Biochemist: This site mixes exposed backbone, aromatic side chains and charged groups, so a binder has to cover greasy surface while replacing the water around polar atoms. The target is a Roadblock/LC7 domain-containing protein from a Nitrosopumilaceae archaeon, and the binder is a nanobody, numbered sequentially.

Target sequence: MSELISYNTFGKFFDQVLGLDESIRFVAIHDGSFKAKYQNGVEGYFKEEEIKLSLSEAHNRWDSRKMLSFRIGEPKFAMAQYGKINRITIPLGSEGIILVTTELDADIERIVEGIIYARSKFFQTK

Starting nanobody: QVQLQESGGGLVQAGGSLRLSCAASGSTSSIDEYGWYRQAPGKEREFVATILSGGYTFYADSVKGRFTISRDNAKNTVYLQMNSLKPEDTAVYYCAVIKYSTINPNDADEYWGQGTQVTVSS

The predicted pose of the binder on its target:
Amino acid sequence: MSELISYNTFGKFFDQVLGLDESIRFVAIHDGSFKAKYQNGVEGYFKEEEIKLSLSEAHNRWDSRKMLSFRIGEPKFAMAQYGKINRITIPLGSEGIILVTTELDADIERIVEGIIYARSKFFQTK
Amino acid sequence: QVQLQESGGGLVQAGGSLRLSCAASGSTSSIDEYGWYRQAPGKEREFVATILSGGYTFYADSVKGRFTISRDNAKNTVYLQMNSLKPEDTAVYYCAVIKYSTINPNDADEYWGQGTQVTVSS
């Protein structure tokens, strides 16, 4: 595999998120385009088209959460636990979302903290 | 294929300013990231600044506060405004473009310009 010479912002971000903990299975960004990466050795449960639909639905749910912002502030993250995995969503800018999945026994609070730090490191505003 | 053409380099006195431009042509749809890099004689190429399609920017510590990256989407052009130039900024400056793969962004395609010389005299 050839190594990229450029800064490779998205590659670095995804590697940093996946490197936060071995319990992280998958990271994706949806911000007008879709990009994603699996943890080493992880096989996904979904086909690519199902992942895209899932992200579109996650975006719609995030819009609903924003409806309460005028009383309780902007939503910072959301988590849903399924029978097999945890699913975490975190906003990216005004229109985007970061989606991360983990094993059930993951330390969610520590992982969320790490994702928010990585977001601030790689996606600084002008 | 993406072809990149840098311009705006030259000789400038310390404390001065230059503005670099990089025009992209060819398959310019879906460009995810523009970047500026530089290479001084005898040194490895180093990162200077990036701008993402979403408008997010990131700067090397050595240039933060002095350099500003920006882009014009209509012209497929990225700029680097360089203020308060120092002799240490002397280098060939390269423009780069990244098109990321949908799955595993590390499998991205990189496109590089031929470079433009910036020389800062004391």

Structural biologist: Every structure and binding outcome here is computed rather than measured. Initially, the nanobody's framework and CDR3 meet the target's N-terminal stretch, CDR3 also reaches the strand spanning Phe34 to Lys37, and CDR2 lies by the target's C-terminal tail.

Biochemist: The first step is Glu33Thr in CDR1. The glutamate touches target Thr9 and hydrogen bonds to its side chain and backbone.

Structural biologist: Predicted affinity decreases sharply, so the starting design stays. The variant has no reliable docked position, probably because threonine is too short to make those bonds.

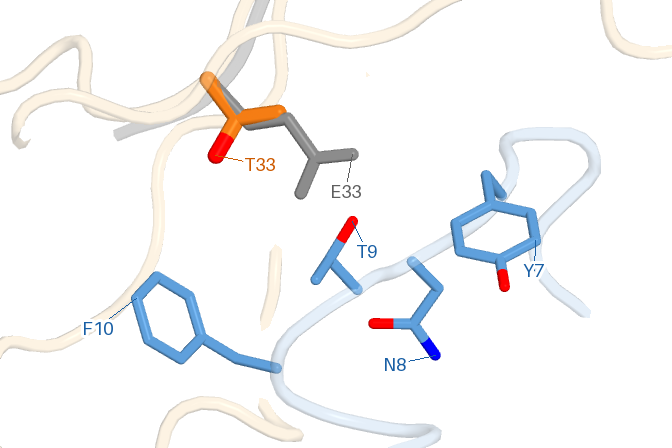
Glu33Thr near target Asn8, Thr9 and Phe10, with the variant laid onto the earlier pose; close-ups show the old side chain gray, the new one orange and target residues blue. These views use one predicted model apiece and draw its polar contacts as dashes; the text goes by what most predictions agree on, which may be fewer bonds.

Biochemist: What about Glu110Arg in CDR3? The glutamate touches target Leu4 and Ser6, bonding to the Ile5 and Ser6 backbone and the Ser6 hydroxyl.

Structural biologist: The modelled interface deteriorates badly, leaving the binding geometry uncertain. A carboxylate can accept hydrogen bonds from backbone amides, which arginine's side chain cannot, and that may explain the loss.

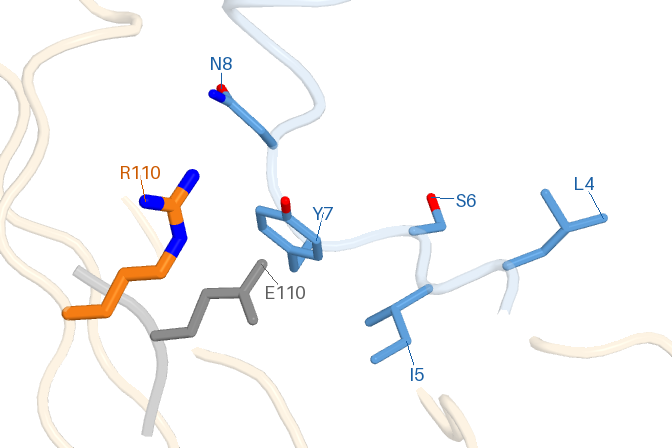
Glu110Arg beside target Leu4, Ile5 and Ser6.

Biochemist: Next is Asp32Pro + Phe58Trp. In CDR1, Asp32 forms a salt bridge with target Lys35; in CDR2, Phe58 rests against target Tyr7 and Gln124.

Structural biologist: Together they bring a large decrease in predicted affinity, with no trustworthy pose. Proline removes the charge and constrains the loop, while tryptophan adds bulk. Either could be responsible.

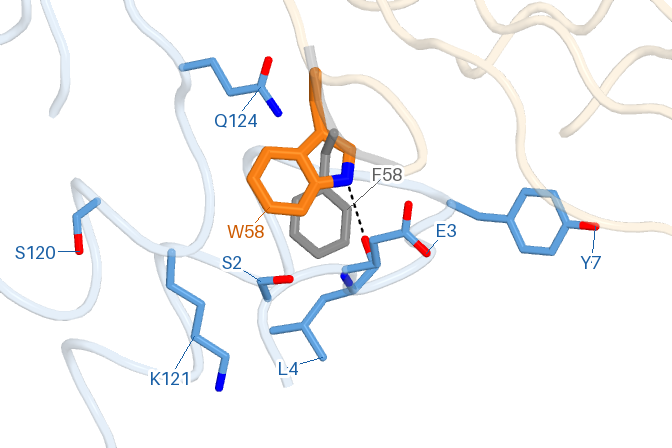
Phe58Trp with target Tyr7, Lys121 and Gln124.

Biochemist: Tyr56Phe removes a hydroxyl from a CDR2 ring that lies against target Leu92 and Phe123.

Structural biologist: Predicted affinity is essentially unchanged, and the change is not kept. Phenylalanine retains those neighbors and adds target Gly93, while binder Ser53 and Gly54 gain hydrogen bonds to target Asp31. In this setting, the ring alone seems sufficient.

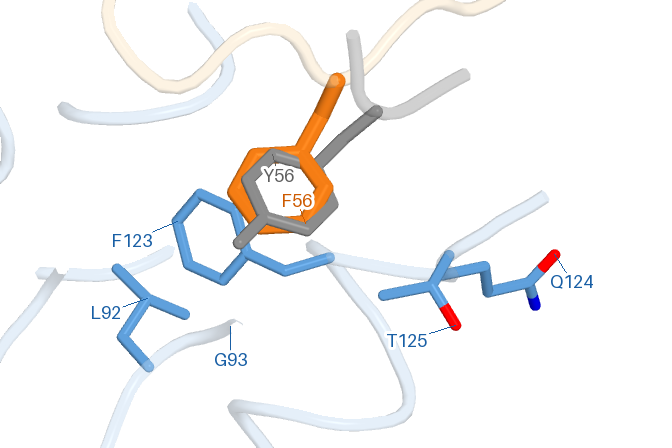
Tyr56Phe beside target Leu92, Gly93 and Phe123.

Biochemist: And Asn104Leu in CDR3? The asparagine pairs backbone to backbone with target Ala36, and touches and hydrogen bonds to target Lys37.

Structural biologist: The modelled interface holds about level, so we still have the starting design. Leucine contacts target Tyr38 instead. Binder Asp32 and Glu33 gain contacts around target Asn8 and Phe10, while binder Tyr100 loses its hold on that stretch. Gains and losses appear to cancel.

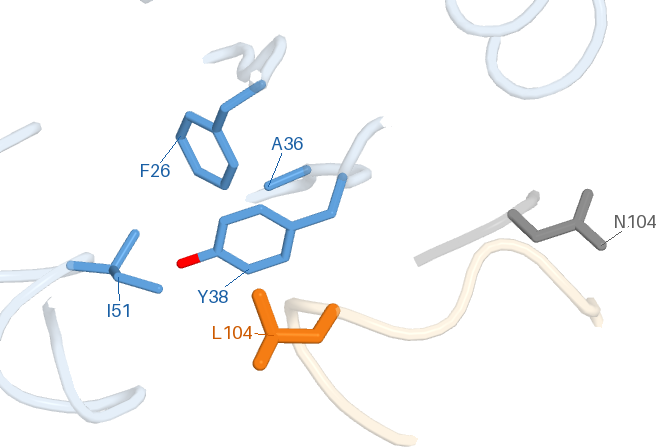
Asn104Leu near target Ala36 and Tyr38, with the old binder laid onto the new pose.

Biochemist: Then comes Gly54Ser + Ala108Ser. Gly54 in CDR2 has no consistent target contact, and Ala108 in CDR3 only grazes target Leu4.

Structural biologist: Predicted affinity increases, making this the best design so far, and both serines carry forward. Ser54 hydrogen bonds through its backbone to target Lys126, while Ser108 makes no lasting contact. The new bond may help hold the target's tail, but neither change is tested alone.

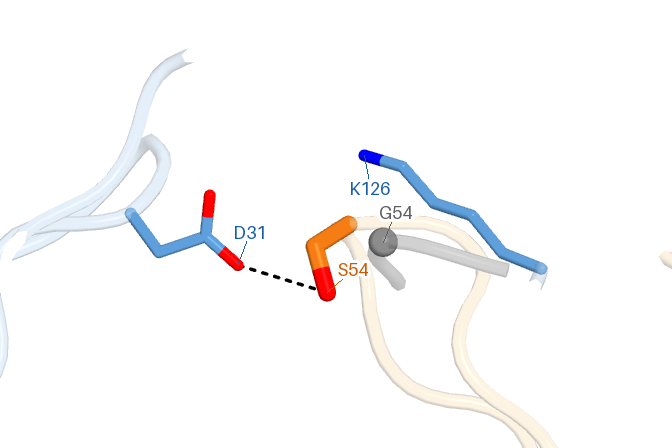
Gly54Ser with target Asp31 and Lys126.

Biochemist: From that design, Ser108Ile replaces the serine that has no regular partner on the target.

Structural biologist: The modelled interface deteriorates greatly, and no dependable pose emerges. Lost contacts cannot explain this. Since alanine and serine both fit, a larger, branched side chain may crowd the target's N-terminal stretch or distort CDR3.

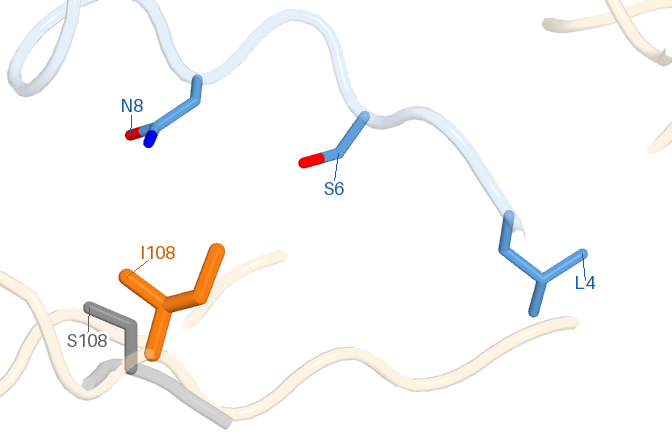
Ser108Ile near target Leu4, Ser6 and Asn8.

Biochemist: How does Glu33Ser fare? The glutamate still bonds to the side chain and backbone of target Thr9.

Structural biologist: There is a steep decrease in predicted affinity, and the docking becomes uncertain. Serine, like threonine, offers a short, neutral hydroxyl, suggesting that this position needs glutamate's reach, its charge or both.

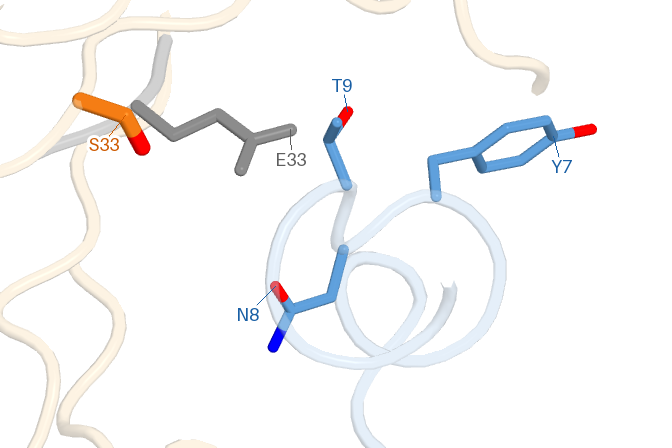
Glu33Ser beside target Tyr7, Asn8 and Thr9.

Biochemist: Asp32Asn puts an amide in place of the carboxylate that pairs with target Lys35.

Structural biologist: Predicted affinity decreases heavily, with no convincing placement of the binder. Asparagine has nearly the same size and shape as aspartate, so the missing negative charge is the likely cause.

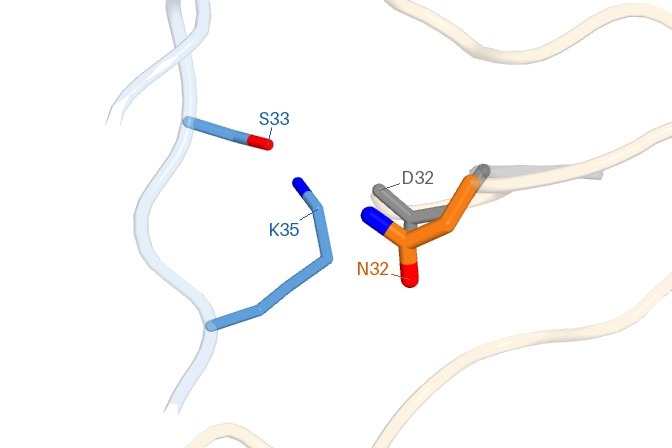
Asp32Asn with target Ser33 and Lys35.

Biochemist: Consider Thr102Leu + Asn104Gly in CDR3. Thr102 touches target Phe34 and Glu48 and pairs its backbone with Ala36. In this design, Asn104 only brushes target Ala36 and Lys37.

Structural biologist: This pair makes the modelled interface deteriorate severely, and its arrangement is unresolved. Leucine might fit poorly against the target strand, or glycine might loosen the loop; the effects cannot be separated.

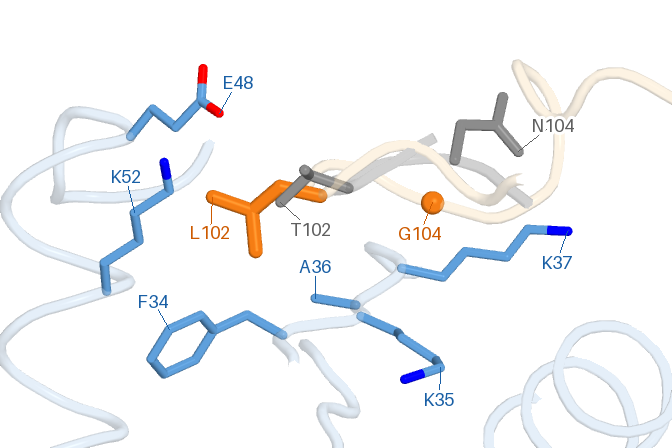
Thr102Leu + Asn104Gly near target Phe34, Ala36, Lys37 and Glu48.

Biochemist: What happens with Asn104Tyr, replacing that same light contact with target Ala36 and Lys37?

Structural biologist: A large decrease in predicted affinity follows, without a credible pose. Such faint contacts hardly account for it. Leucine is tolerated in the starting design, so the bulkier, rigid ring may be the difficulty, although the backgrounds differ.

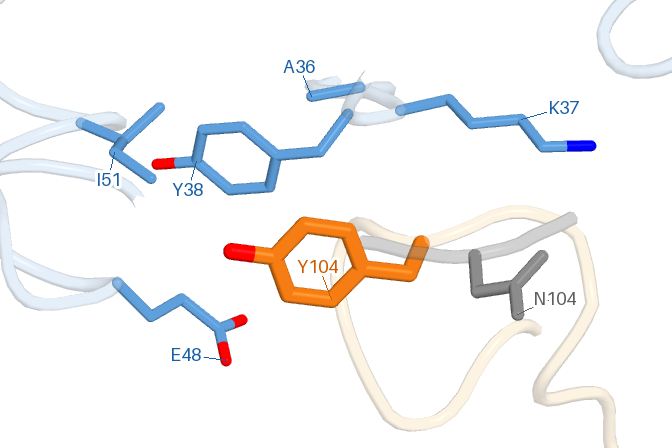
Asn104Tyr near target Ala36, Lys37 and Tyr38.

Biochemist: Now Tyr100Glu in CDR3. The tyrosine nestles against target Asn8, Phe10 and Lys35, bonding to Asn8 and to the Thr9 and Phe10 backbone.

Structural biologist: The modelled interface deteriorates drastically, and the binder cannot be placed with confidence. Glutamate could in principle pair with the lysine, but it probably cannot replace a ring that covers nonpolar surface while positioning a hydroxyl.

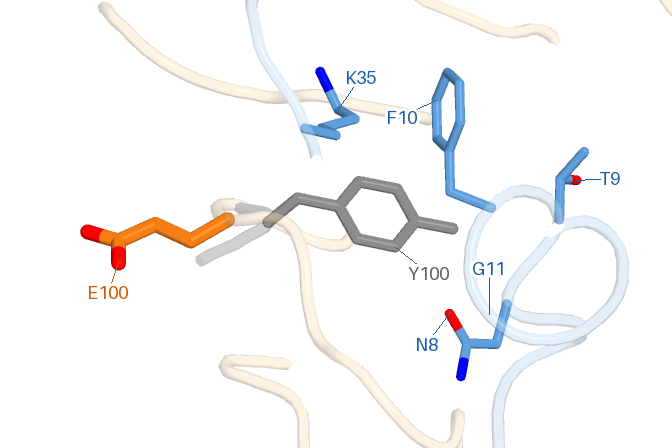
Tyr100Glu near target Asn8, Thr9, Phe10 and Lys35, with the variant laid onto the earlier pose.

Biochemist: Tyr56Phe comes up again, now in the design with both new serines, where the tyrosine touches target Phe123 and Gln124.

Structural biologist: This time predicted affinity decreases steeply, and the pose is unreliable. The contacts do not reveal why. The serines may alter how CDR2 meets the target's tail, so a change that is neutral in one background need not be in another.

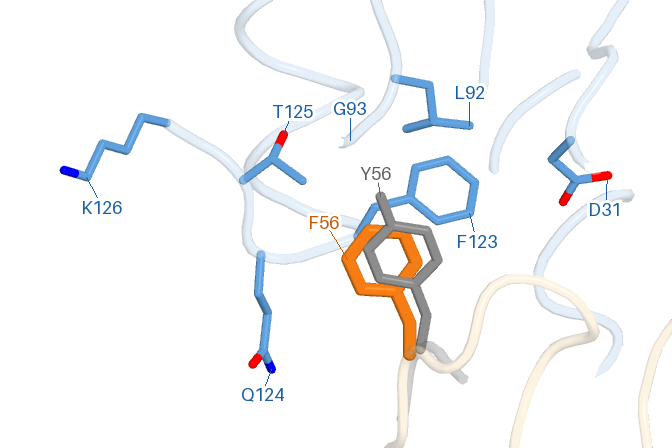
Tyr56Phe with target Phe123, Gln124 and Lys126.

Biochemist: And Asp32Tyr + Thr102Val? Asp32 holds the salt bridge to target Lys35, while Thr102 meets target Phe34 and Glu48 and the Ala36 backbone.

Structural biologist: We see a major deterioration of the modelled interface, with no firm docking. Losing the charge could be enough, given the asparagine result, so this says little about valine itself.

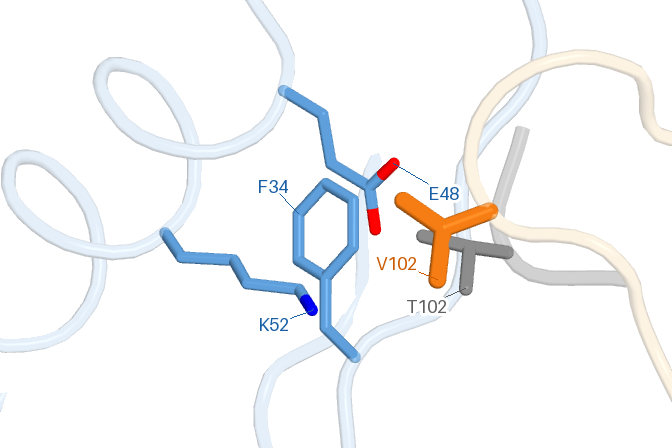
Thr102Val beside target Phe34, Glu48 and Lys52.

Biochemist: Next is Glu110Ile. Here the glutamate touches target Ile5 and bonds to the backbone and hydroxyl of target Ser6.

Structural biologist: Predicted affinity decreases by a wide margin, and the pose is again doubtful. Isoleucine, like arginine, has no side-chain acceptor. That suggests the hydrogen bonds matter more than covering the neighboring greasy residues.

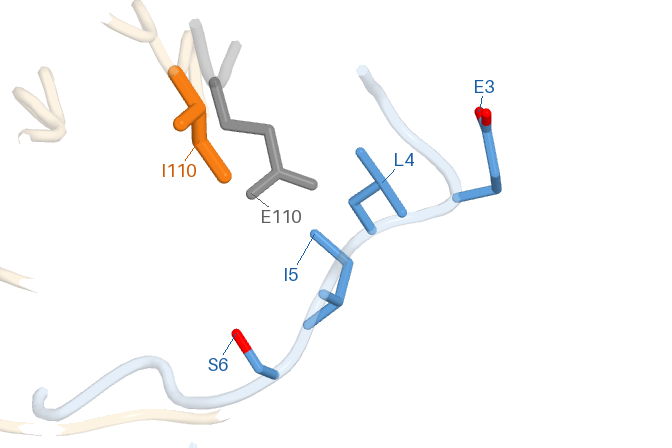
Glu110Ile beside target Leu4, Ile5 and Ser6.

Biochemist: Leu52Arg introduces a charge into CDR2, where the leucine sits against target Thr9, Phe10 and Phe123.

Structural biologist: The modelled interface is about as good as before, and leucine stays. Arginine keeps both aromatic contacts, presumably through its long stem, and bonds to target Thr9 and the Phe122 backbone. Other contacts reshuffle: binder Pro105 gains a backbone bond to target Asn8, for instance, while binder Tyr100 loses its bond to Asn8 and Glu33 its bond to the Thr9 backbone. These exchanges seem to balance.

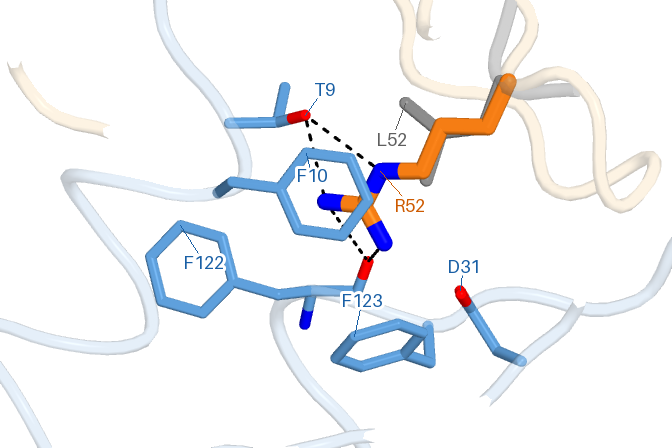
Leu52Arg with target Thr9, Phe10, Phe122 and Phe123.

Biochemist: What about Ile103Phe in CDR3? The isoleucine contacts only target Phe34.

Structural biologist: The modelled interface improves, and phenylalanine joins the two serines in the best design so far. Its ring keeps target Phe34 and also reaches Phe26, Ala36, Tyr38 and Glu48, though binder Thr102 loses touch with Glu48. It probably fills an aromatic-lined hollow that isoleucine leaves partly empty.

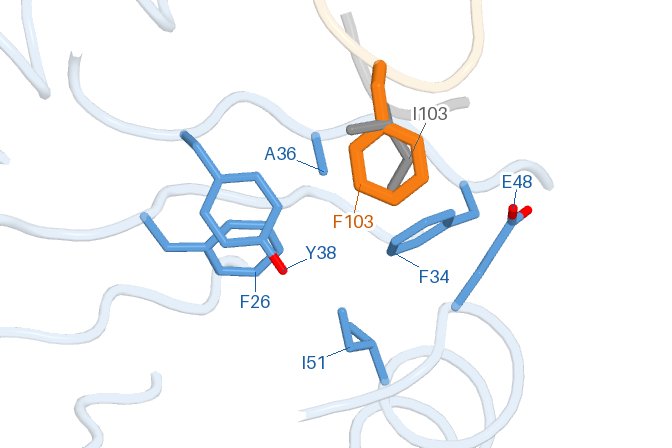
Ile103Phe among target Phe26, Phe34, Ala36, Tyr38 and Glu48.

Biochemist: Then Phe58Asn, in CDR2, where the ring now leans only on target Tyr7.

Structural biologist: Predicted affinity increases, and the change is kept. Asparagine still touches target Tyr7 and adds a hydrogen bond to the Phe122 backbone, while the bond from binder Ser54 to target Lys126 shows up again. A compact amide seems to suit the exposed backbone here better than a ring does.

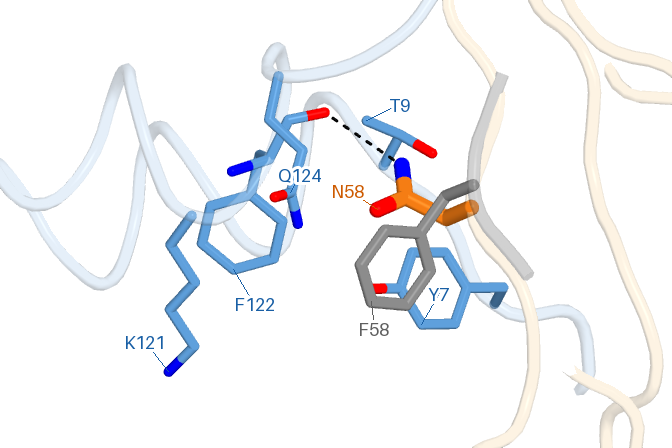
Phe58Asn with target Tyr7, Phe122 and Gln124.

Biochemist: Which design is best overall?

Structural biologist: The one with Gly54Ser + Phe58Asn + Ile103Phe + Ala108Ser. Its predicted affinity is far higher than the starting design's, and its modelled interface is a confident one.

Final nanobody: QVQLQESGGGLVQAGGSLRLSCAASGSTSSIDEYGWYRQAPGKEREFVATILSSGYTNYADSVKGRFTISRDNAKNTVYLQMNSLKPEDTAVYYCAVIKYSTFNPNDSDEYWGQGTQVTVSS

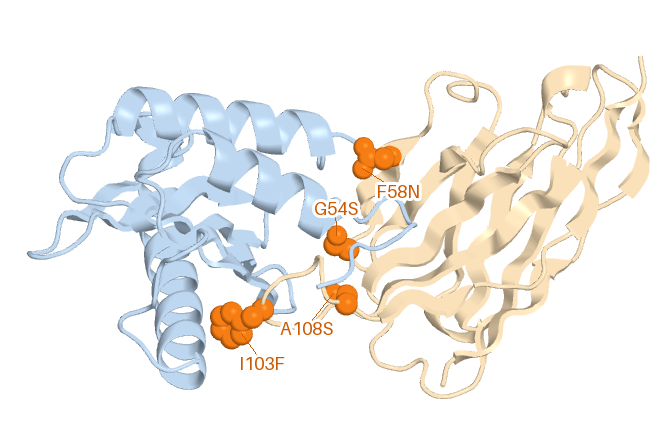
The whole final complex, with the target pale blue, the binder pale orange and side chains that differ from the start as orange spheres.

Biochemist: So what does this target want from a binder?

Structural biologist: The predictions favor keeping the binder's polar anchors: Asp32 for target Lys35, Glu33 for target Thr9, Glu110 for the backbone around target Ser6, and Tyr100 for the stretch from target Asn8 to Phe10. They also favor phenylalanine at binder position 103, against target Phe34 and Tyr38, and asparagine at 58, beside the target's Phe122 backbone. Serines at binder positions 54 and 108 are supported only as a pair, and with them Tyr56 should keep its hydroxyl. Binder position 52 accepts leucine or arginine against the target's aromatic rings.

In the model, binder Tyr37, Phe47 and Trp112 also hold the target's N-terminal stretch, Pro105 meets target Phe10 and Phe14, and Asn106 bonds to target Asn8 and Asp15, though none is varied. Binder Thr102 pairs with the target strand and is never changed alone. What the predictions argue against is shortening, neutralizing or reversing the acidic anchors, removing the ring at binder position 100, and adding bulk such as tyrosine at 104 or isoleucine at 108.